Nanobody swaps against a DUF2007 domain

The binder covers a mostly helical surface of a DUF2007 domain-containing protein from a Chitinophagaceae bacterium. This patch mixes hydrophobic side chains with glutamates and extends to a neighbouring strand and the C-terminal tail. Every structure and binding effect described here is predicted by computer rather than measured.

Target sequence: MEKDWVMVYKTKSPFEAELVKGMLKENEIESVIINQRDSSYGVFGEAYVYVYKDFSEKALQLIQETETQ

Starting nanobody: QVQLQESGGGLVQAGGSLRLSCVASGRISSNSIFVWFRQAPGKERKFVAAILESITAYAESVKGRFTISRDNAKNTVHLQMNSLKPEDTAVYYCHSYRLGSKEDYWGKGTQVTVSS

The predicted pose of the binder on its target:
């Protein structure tokens, strides 16, 4: 089974990624956060929000609406 | 332009509760993010809790003890702090911004001191 996750948001603030994930969930879009601070390699701190590709256009639109309002 | 004013800090014994308020004066968008940060003496400012509309996020060290909430009618954000510990002692700052914007606002802070 193929999984098509795409990144729709990147931030240096992990709490901001959590807020974006919550907003997407309120709009029925499942997402996952990949946080590089959880890496044993120790890379400094970006958090990434991924959605299934089929939802990426709607997710990007919702994020943009939040940014511009 | 927005100005933020914190209140509700003070001295409390360990195990006690405080409720912080942050009142925004001026126009604030309903989709603005509000964040509480805290800074202990000699330490860097650290994230405590954030709210975007009804969506909340918390630092692990405060989950289950602190609750952030927003009253849009009063243009106010609250931080209910329960089960306080001496390590919660800090100046608490209210911060507000919009996602993706470089424009942000900070309050002057309110002191919270938790004695054992």
């Amino acid at each position: 089974m193929e999984k098509d996750w795409v990144m729709v948001y990147k931030t240096k603030s992990p709490f901001e990624a959590e807020l974006v994930k919550g907003m997407l969930k309120e709009n029925e879009i499942e997402s996952v956060i990949i946080n590089q601070r959880d890496s044993s390699y120790g890379v400094f701190g970006e958090a990434y929000v991924y959605v299934y590709k089929d939802f990426s256009e709607k997710a990007l639109q919702l994020i943009q609406e939040t940014e511009t309002q | 332009q927005v100005q933020l004013q914190e209140s509700g800090g003070g001295l409390v014994q360990a195990g006690g509760s405080l409720r912080l308020s942050c009142v925004a004066s001026g126009r604030i968008s309903s989709n603005s993010i509000f964040v509480w940060f805290r800074q202990a003496p000699g330490k860097e400012r650290k994230f405590v809790a954030a709210i975007l509309e009804s969506i909340t996020a918390y630092a692990e060290s405060v989950k289950g003890r602190f609750t952030i909430s927003r009253d849009n009618a009063k243009n106010t954000v609250h931080l209910q702090m329960n089960s306080l510990k001496p390590e919660d002692t800090a100046v608490y700052y209210c911060h507000s911004y919009r996602l993706g914007s470089k424009e942000d606002y900070w309050g002057k802070g309110t002191q919270v001191t938790v004695s054992s």

Residues are numbered sequentially along each chain. Every swap is in the binder, and each variant is built on and compared with the baseline, the best design so far.

1. What does Asn31→Gly do in CDR1? Result: The predicted effect is positive, and the variant becomes the baseline. Asn31 hydrogen-bonds to the backbone of target Thr66, whereas glycine only brushes Thr66 and Gln69. Losing a bond does not explain a gain, though glycine's flexibility may let the loop settle more comfortably.

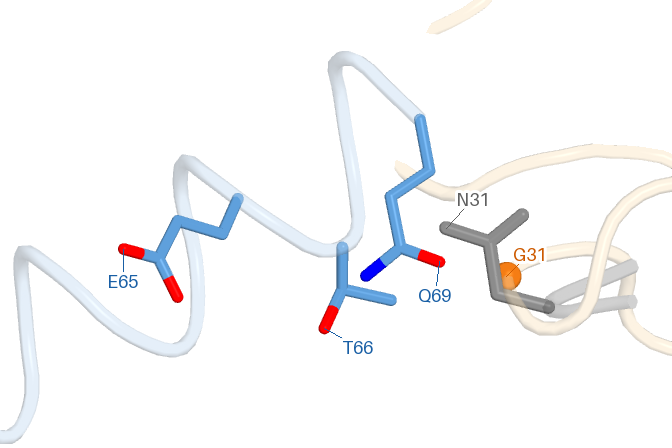
Asn31→Gly near target Glu65, Thr66 and Gln69, with old side chains gray, new ones orange and target residues blue in all close-ups. Each close-up shows one of several predicted models, with close polar atoms joined by dashes; some don't hold up in repeat predictions, and the text doesn't count them.

2. What about Val35→Met in CDR1 with Leu99→Arg in CDR3? Result: The pair is predicted to be strongly deleterious and is dropped. Val35 rests on target Phe15, and Leu99 on Glu16, Thr66 and Glu67; the variant has no reliable pose. Either longer side chain might crowd the interface, even with glutamates near the arginine.

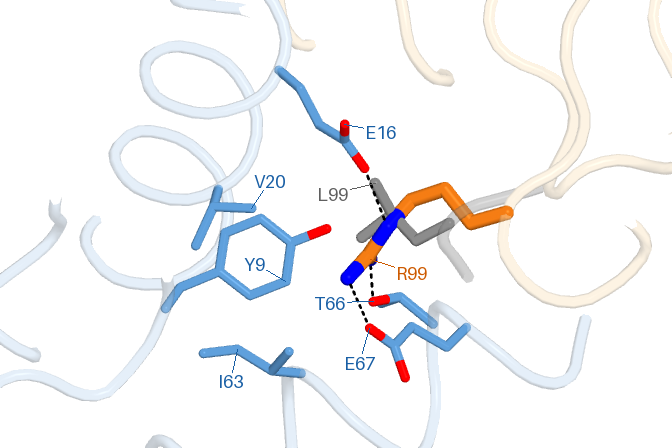
Leu99→Arg among target Tyr9, Glu16, Val20, Ile63, Thr66 and Glu67.

3. How do Tyr97→His and Arg98→Val fare in CDR3? Result: They are predicted to destabilize the complex greatly, so the baseline stands. Tyr97 lies against target Phe15 and Glu16, hydrogen-bonding to the latter, while Arg98 bonds to the Gln69 backbone. The variant cannot be placed confidently, perhaps because shorter side chains miss these partners.

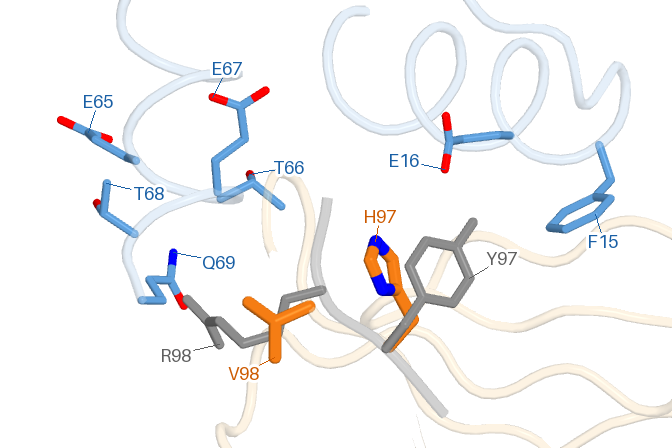
Tyr97→His and Arg98→Val overlaid on the baseline pose, near target Phe15, Glu16 and Gln69.

4. What follows from Ile33→Leu in CDR1 and Ser54→Thr in CDR2? Result: The predicted effect is sharply negative, and neither is kept. Ile33 touches target Leu19 and Ser54 hydrogen-bonds to Glu26, but no dependable pose survives the swaps. Both alter side-chain branching, so exact shape may matter at one or both sites.

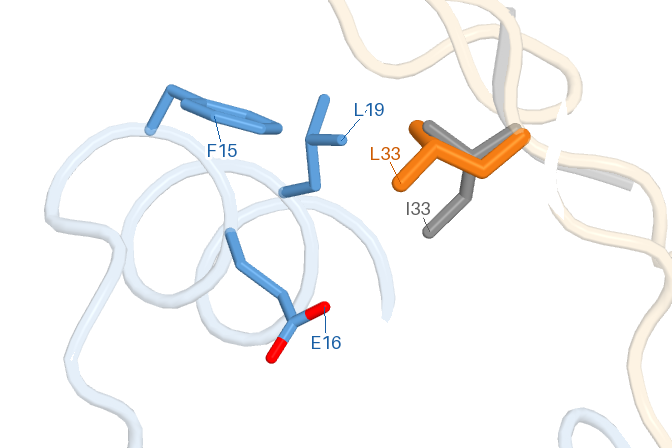
Ile33→Leu overlaid on the baseline pose, beside target Phe15, Glu16 and Leu19.

5. What does Ile55→Val do in CDR2? Result: It is predicted to be neutral and is not adopted. Both side chains lie against target Leu19, Gly22, Met23 and Glu26, so isoleucine's extra carbon appears dispensable.

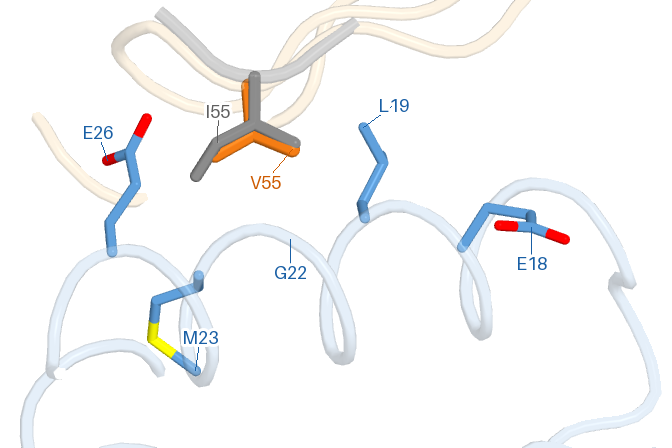
Ile55→Val against target Leu19, Gly22, Met23 and Glu26.

6. And Ala57→Val, also in CDR2? Result: Predicted binding hardly changes, and the baseline stays. Alanine meets only target Phe15, while valine also reaches Glu18 and Leu19, and binder Ser29 picks up Gln69. The larger group fits, but the added contact brings no clear gain.

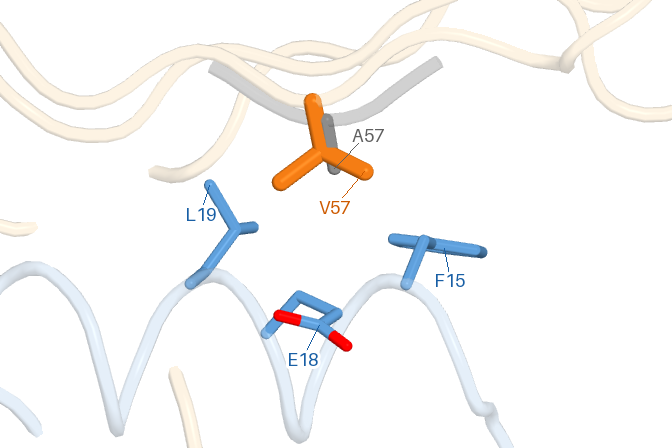
Ala57→Val beside target Phe15, Glu18 and Leu19.

7. What happens with Arg98→Gly in CDR3? Result: This swap is predicted to be highly deleterious and is rejected. Arginine lies along target Gln69 and bonds to its backbone; with glycine, the binder has no trustworthy pose. Arg98 probably anchors the tail, and its loss could also account for variant 3.

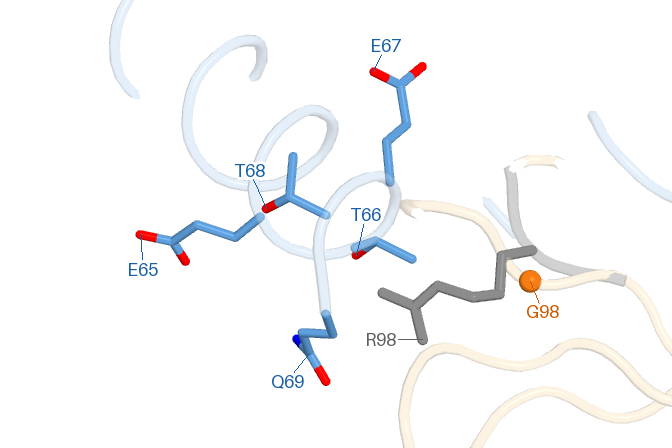
Arg98→Gly overlaid on the baseline pose, near target Glu65 to Gln69.

8. How does Ala57→Val combine with Lys102→Gly in CDR3? Result: The predicted effect is negative, leaving the baseline in place. Val57 again reaches target Phe15, Glu18 and Leu19, and neither residue at 102 makes steady contact. Since Val57 alone is neutral, Lys102→Gly is the likely cause, perhaps by loosening the loop or removing a positive charge near an acidic surface.

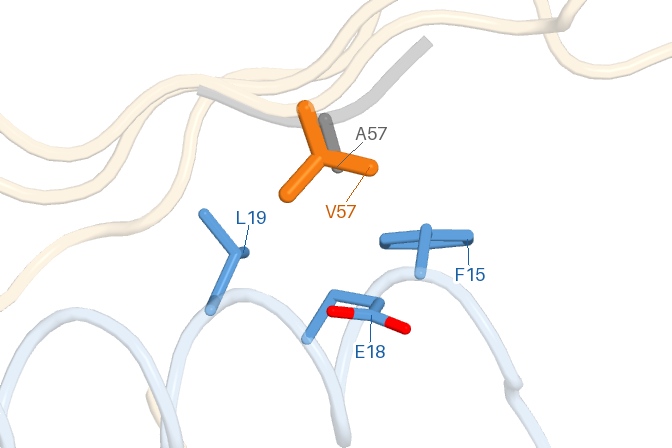
Ala57→Val with target Phe15, Glu18 and Leu19.

9. What comes of Glu53→Arg in CDR2 with Gly100→Ile in CDR3? Result: The pair is predicted to stabilize the complex and enters the baseline. Glu53 sits near the like-charged target Glu26, whereas arginine only grazes Met23, Glu65 and Thr66. Gly100 scarcely meets target Glu67, but isoleucine presses against it and adds a backbone hydrogen bond. Binder Arg98 trades its Gln69 bond for a salt bridge to Glu67, and the Leu99 backbone bonds to Tyr9. Less repulsion and better packing may both contribute.

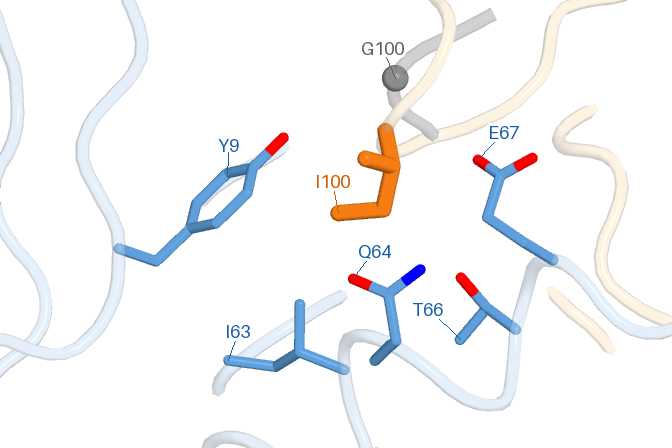
Gly100→Ile near target Tyr9, Ile63, Gln64 and Glu67.

10. What about Gly31→Asn in CDR1 with Ser101→Thr in CDR3? Result: The predicted effect is strongly negative, and both are discarded. Asn31 replaces a faint touch on target Thr66 with a bond to the Leu62 backbone. However, Thr101 loses serine's backbone bond to target Glu67, and binder Ile100 loses its own. That disruption may add to the cost of undoing variant 1.

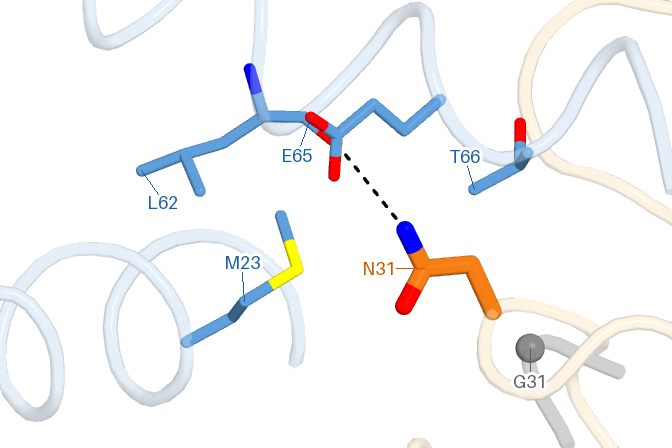
Gly31→Asn near target Met23, Leu62, Glu65 and Thr66.

11. How do Arg98→Lys and Ile100→Tyr fare in CDR3? Result: Together they are predicted to destabilize the complex severely, so the baseline holds. Lysine keeps the charge but loses arginine's salt bridge and hydrogen bond to target Glu67. Tyrosine spreads over target Tyr9, Ile63 and Glu67, yet the backbone bonds from binder positions 99, 100 and 101 disappear. Extra packing seems a poor substitute for this network.

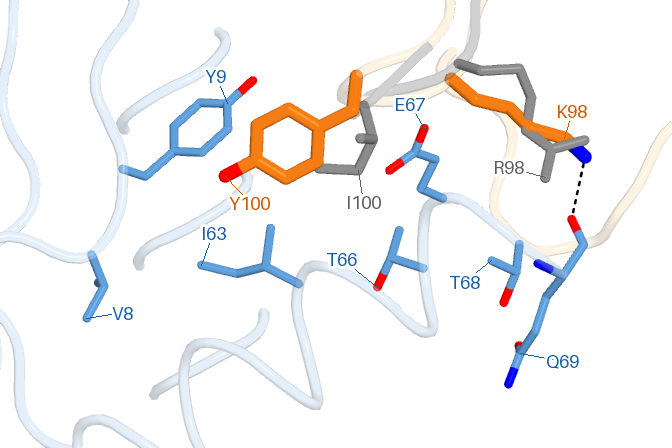
Arg98→Lys and Ile100→Tyr near target Tyr9, Ile63 and Glu67.

12. What does Ala50→Tyr do in CDR2? Result: It is predicted to be very deleterious and is set aside. Alanine sits against target Phe15, and tyrosine leaves no credible pose. There is probably too little room for a second ring.

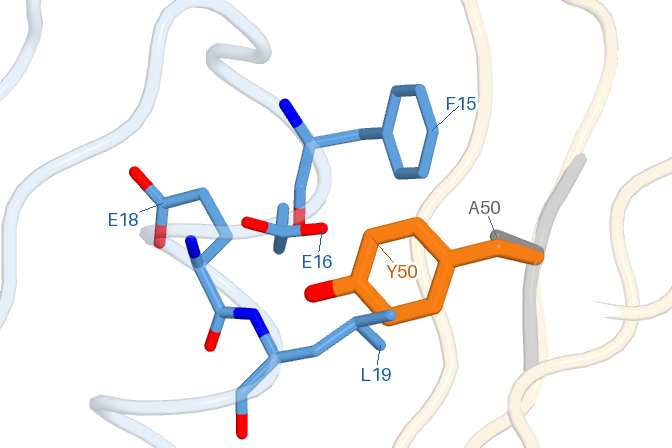
Ala50→Tyr overlaid on the baseline pose, beside target Phe15 and Leu19.

13. What follows from Ile33→His in CDR1 and Leu52→Val in CDR2? Result: The predicted effect is heavily negative, and neither carries forward. Both original residues touch target Leu19, and the variant's placement is uncertain. A polar ring or a shortened side chain could each spoil this hydrophobic contact.

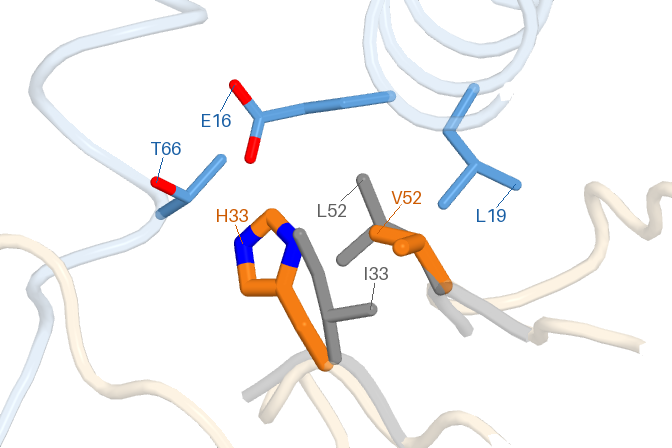
Ile33→His and Leu52→Val overlaid on the baseline pose, near target Glu16, Leu19 and Thr66.

14. What happens when Ile55→Val and Ala57→Val come together? Result: The combination is predicted to be beneficial and becomes the baseline. Val55 keeps isoleucine's contacts, while Val57 settles on target Phe15, Glu18 and Leu19, where alanine makes only glancing contact. Binder Phe37 now reaches Phe15 and Leu52 reaches Met23, although Arg98 loses its salt bridge. Each swap is neutral on an earlier baseline, so the gain may depend on their pairing or on the swaps from variant 9.

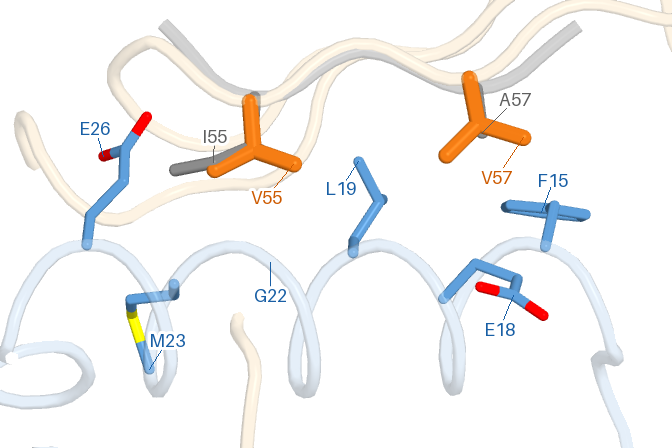
Ile55→Val and Ala57→Val along target Phe15, Glu18, Leu19, Gly22, Met23 and Glu26.

15. What about Lys102→Arg in CDR3? Result: The swap is predicted to be neutral, so lysine stays. In this baseline Lys102 hydrogen-bonds to target Tyr9 and forms a salt bridge with Glu16. Arginine does both too, suggesting that either long, positive side chain serves.

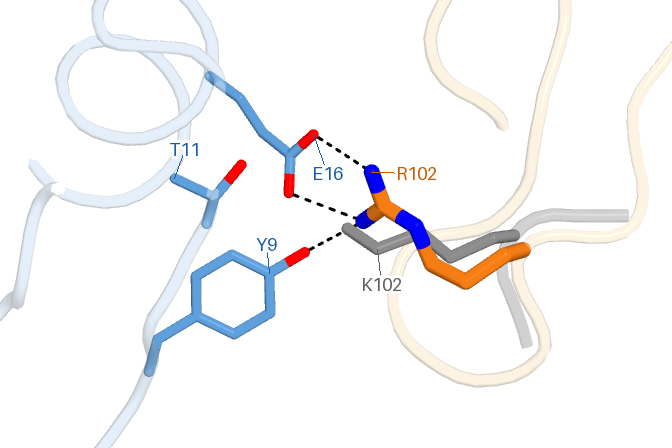
Lys102→Arg near target Tyr9, Thr11 and Glu16.

16. How does Ala50→Ile fare in CDR2? Result: It is predicted to destabilize the complex and is not kept. Alanine touches target Phe15 and Leu19, but isoleucine keeps only Leu19, and binder Val35 and Phe37 also lose Phe15. As with tyrosine, bulk here seems to exclude the target's ring.

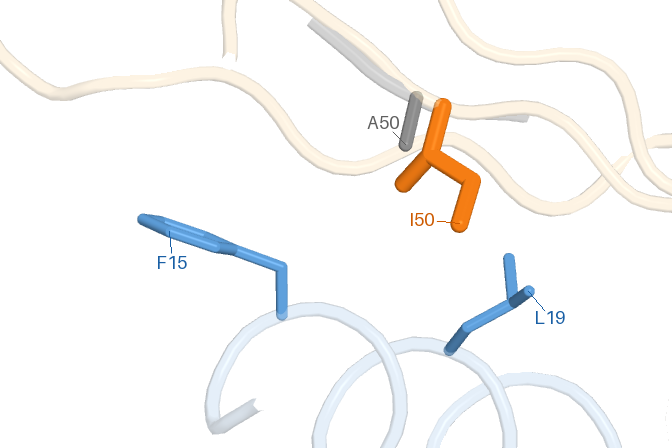
Ala50→Ile beside target Phe15 and Leu19.

17. What does Tyr97→Asn do in CDR3? Result: The predicted effect is negative, and tyrosine remains. It both lies against and hydrogen-bonds to target Glu16, which asparagine hardly reaches. Binder Arg98 regains its salt bridge, but that apparently cannot compensate.

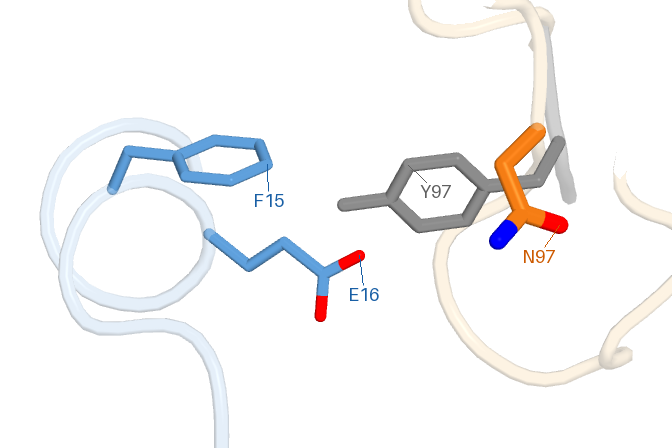
Tyr97→Asn near target Phe15 and Glu16.

18. What comes of Ser30→Leu in CDR1 with Leu52→Tyr in CDR2? Result: The pair is predicted to be deleterious, and the baseline is unchanged. Leu30 loses serine's backbone-to-backbone bond with target Gln69. Tyrosine keeps Leu52's contact with target Met23 but exchanges Leu19 for Thr66, and binder Leu99 loses its bond to Tyr9. Either swap could be responsible.

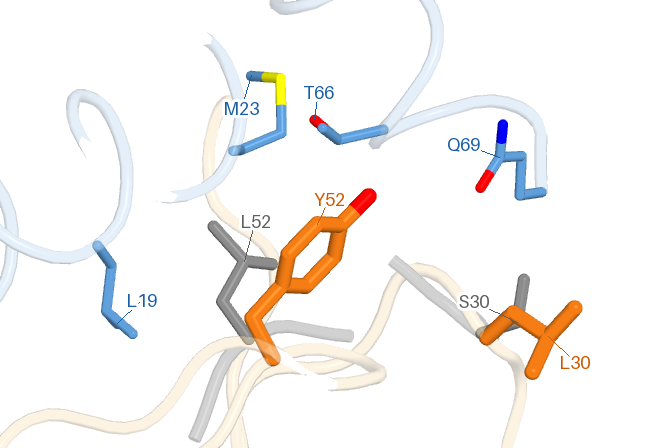
Ser30→Leu and Leu52→Tyr near target Leu19, Met23, Thr66 and Gln69.

The best design is variant 14, carrying Asn31→Gly, Glu53→Arg, Ile55→Val, Ala57→Val and Gly100→Ile. Its interface is confidently modelled, and it is predicted to bind far better than the starting nanobody.

Final nanobody: QVQLQESGGGLVQAGGSLRLSCVASGRISSGSIFVWFRQAPGKERKFVAAILRSVTVYAESVKGRFTISRDNAKNTVHLQMNSLKPEDTAVYYCHSYRLISKEDYWGKGTQVTVSS

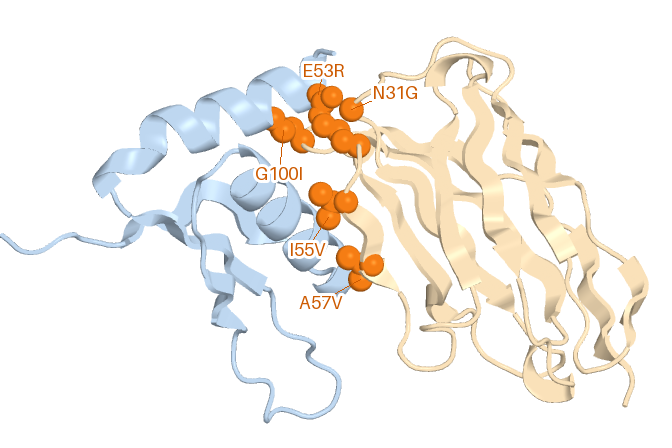
The final complex, with the target pale blue, the binder pale orange and side chains that differ from the start as orange spheres.

So what does this target want? Around its Phe15, Leu19 and Met23, the predictions favor a closely fitted hydrophobic surface: binder Ile33, Val35, Phe37, Phe47, Leu52 and valines at 55 and 57, with a small alanine at 50 leaving room for Phe15.

At the acidic edges they favor hydrogen-bond donors and positive charge: binder Tyr97 and a lysine or arginine at 102 for target Glu16, Ser54 for Glu26, and Arg98 for Glu67. Binder Leu99, Ile100 and Ser101 supply backbone bonds to target Glu67, with Leu99 also holding Tyr9. By the tail, glycine is preferred to asparagine at 31, while binder Ser29, Ser30 and Arg53 bond to target Gln69.

The predictions disfavor bulk at 50, shortening Tyr97 or Arg98, and probably glycine at 102 or an acidic residue at 53. Swap pairs that break the CDR3 backbone bonds or disturb the packing around target Leu19 also fare poorly, although their individual shares remain unresolved.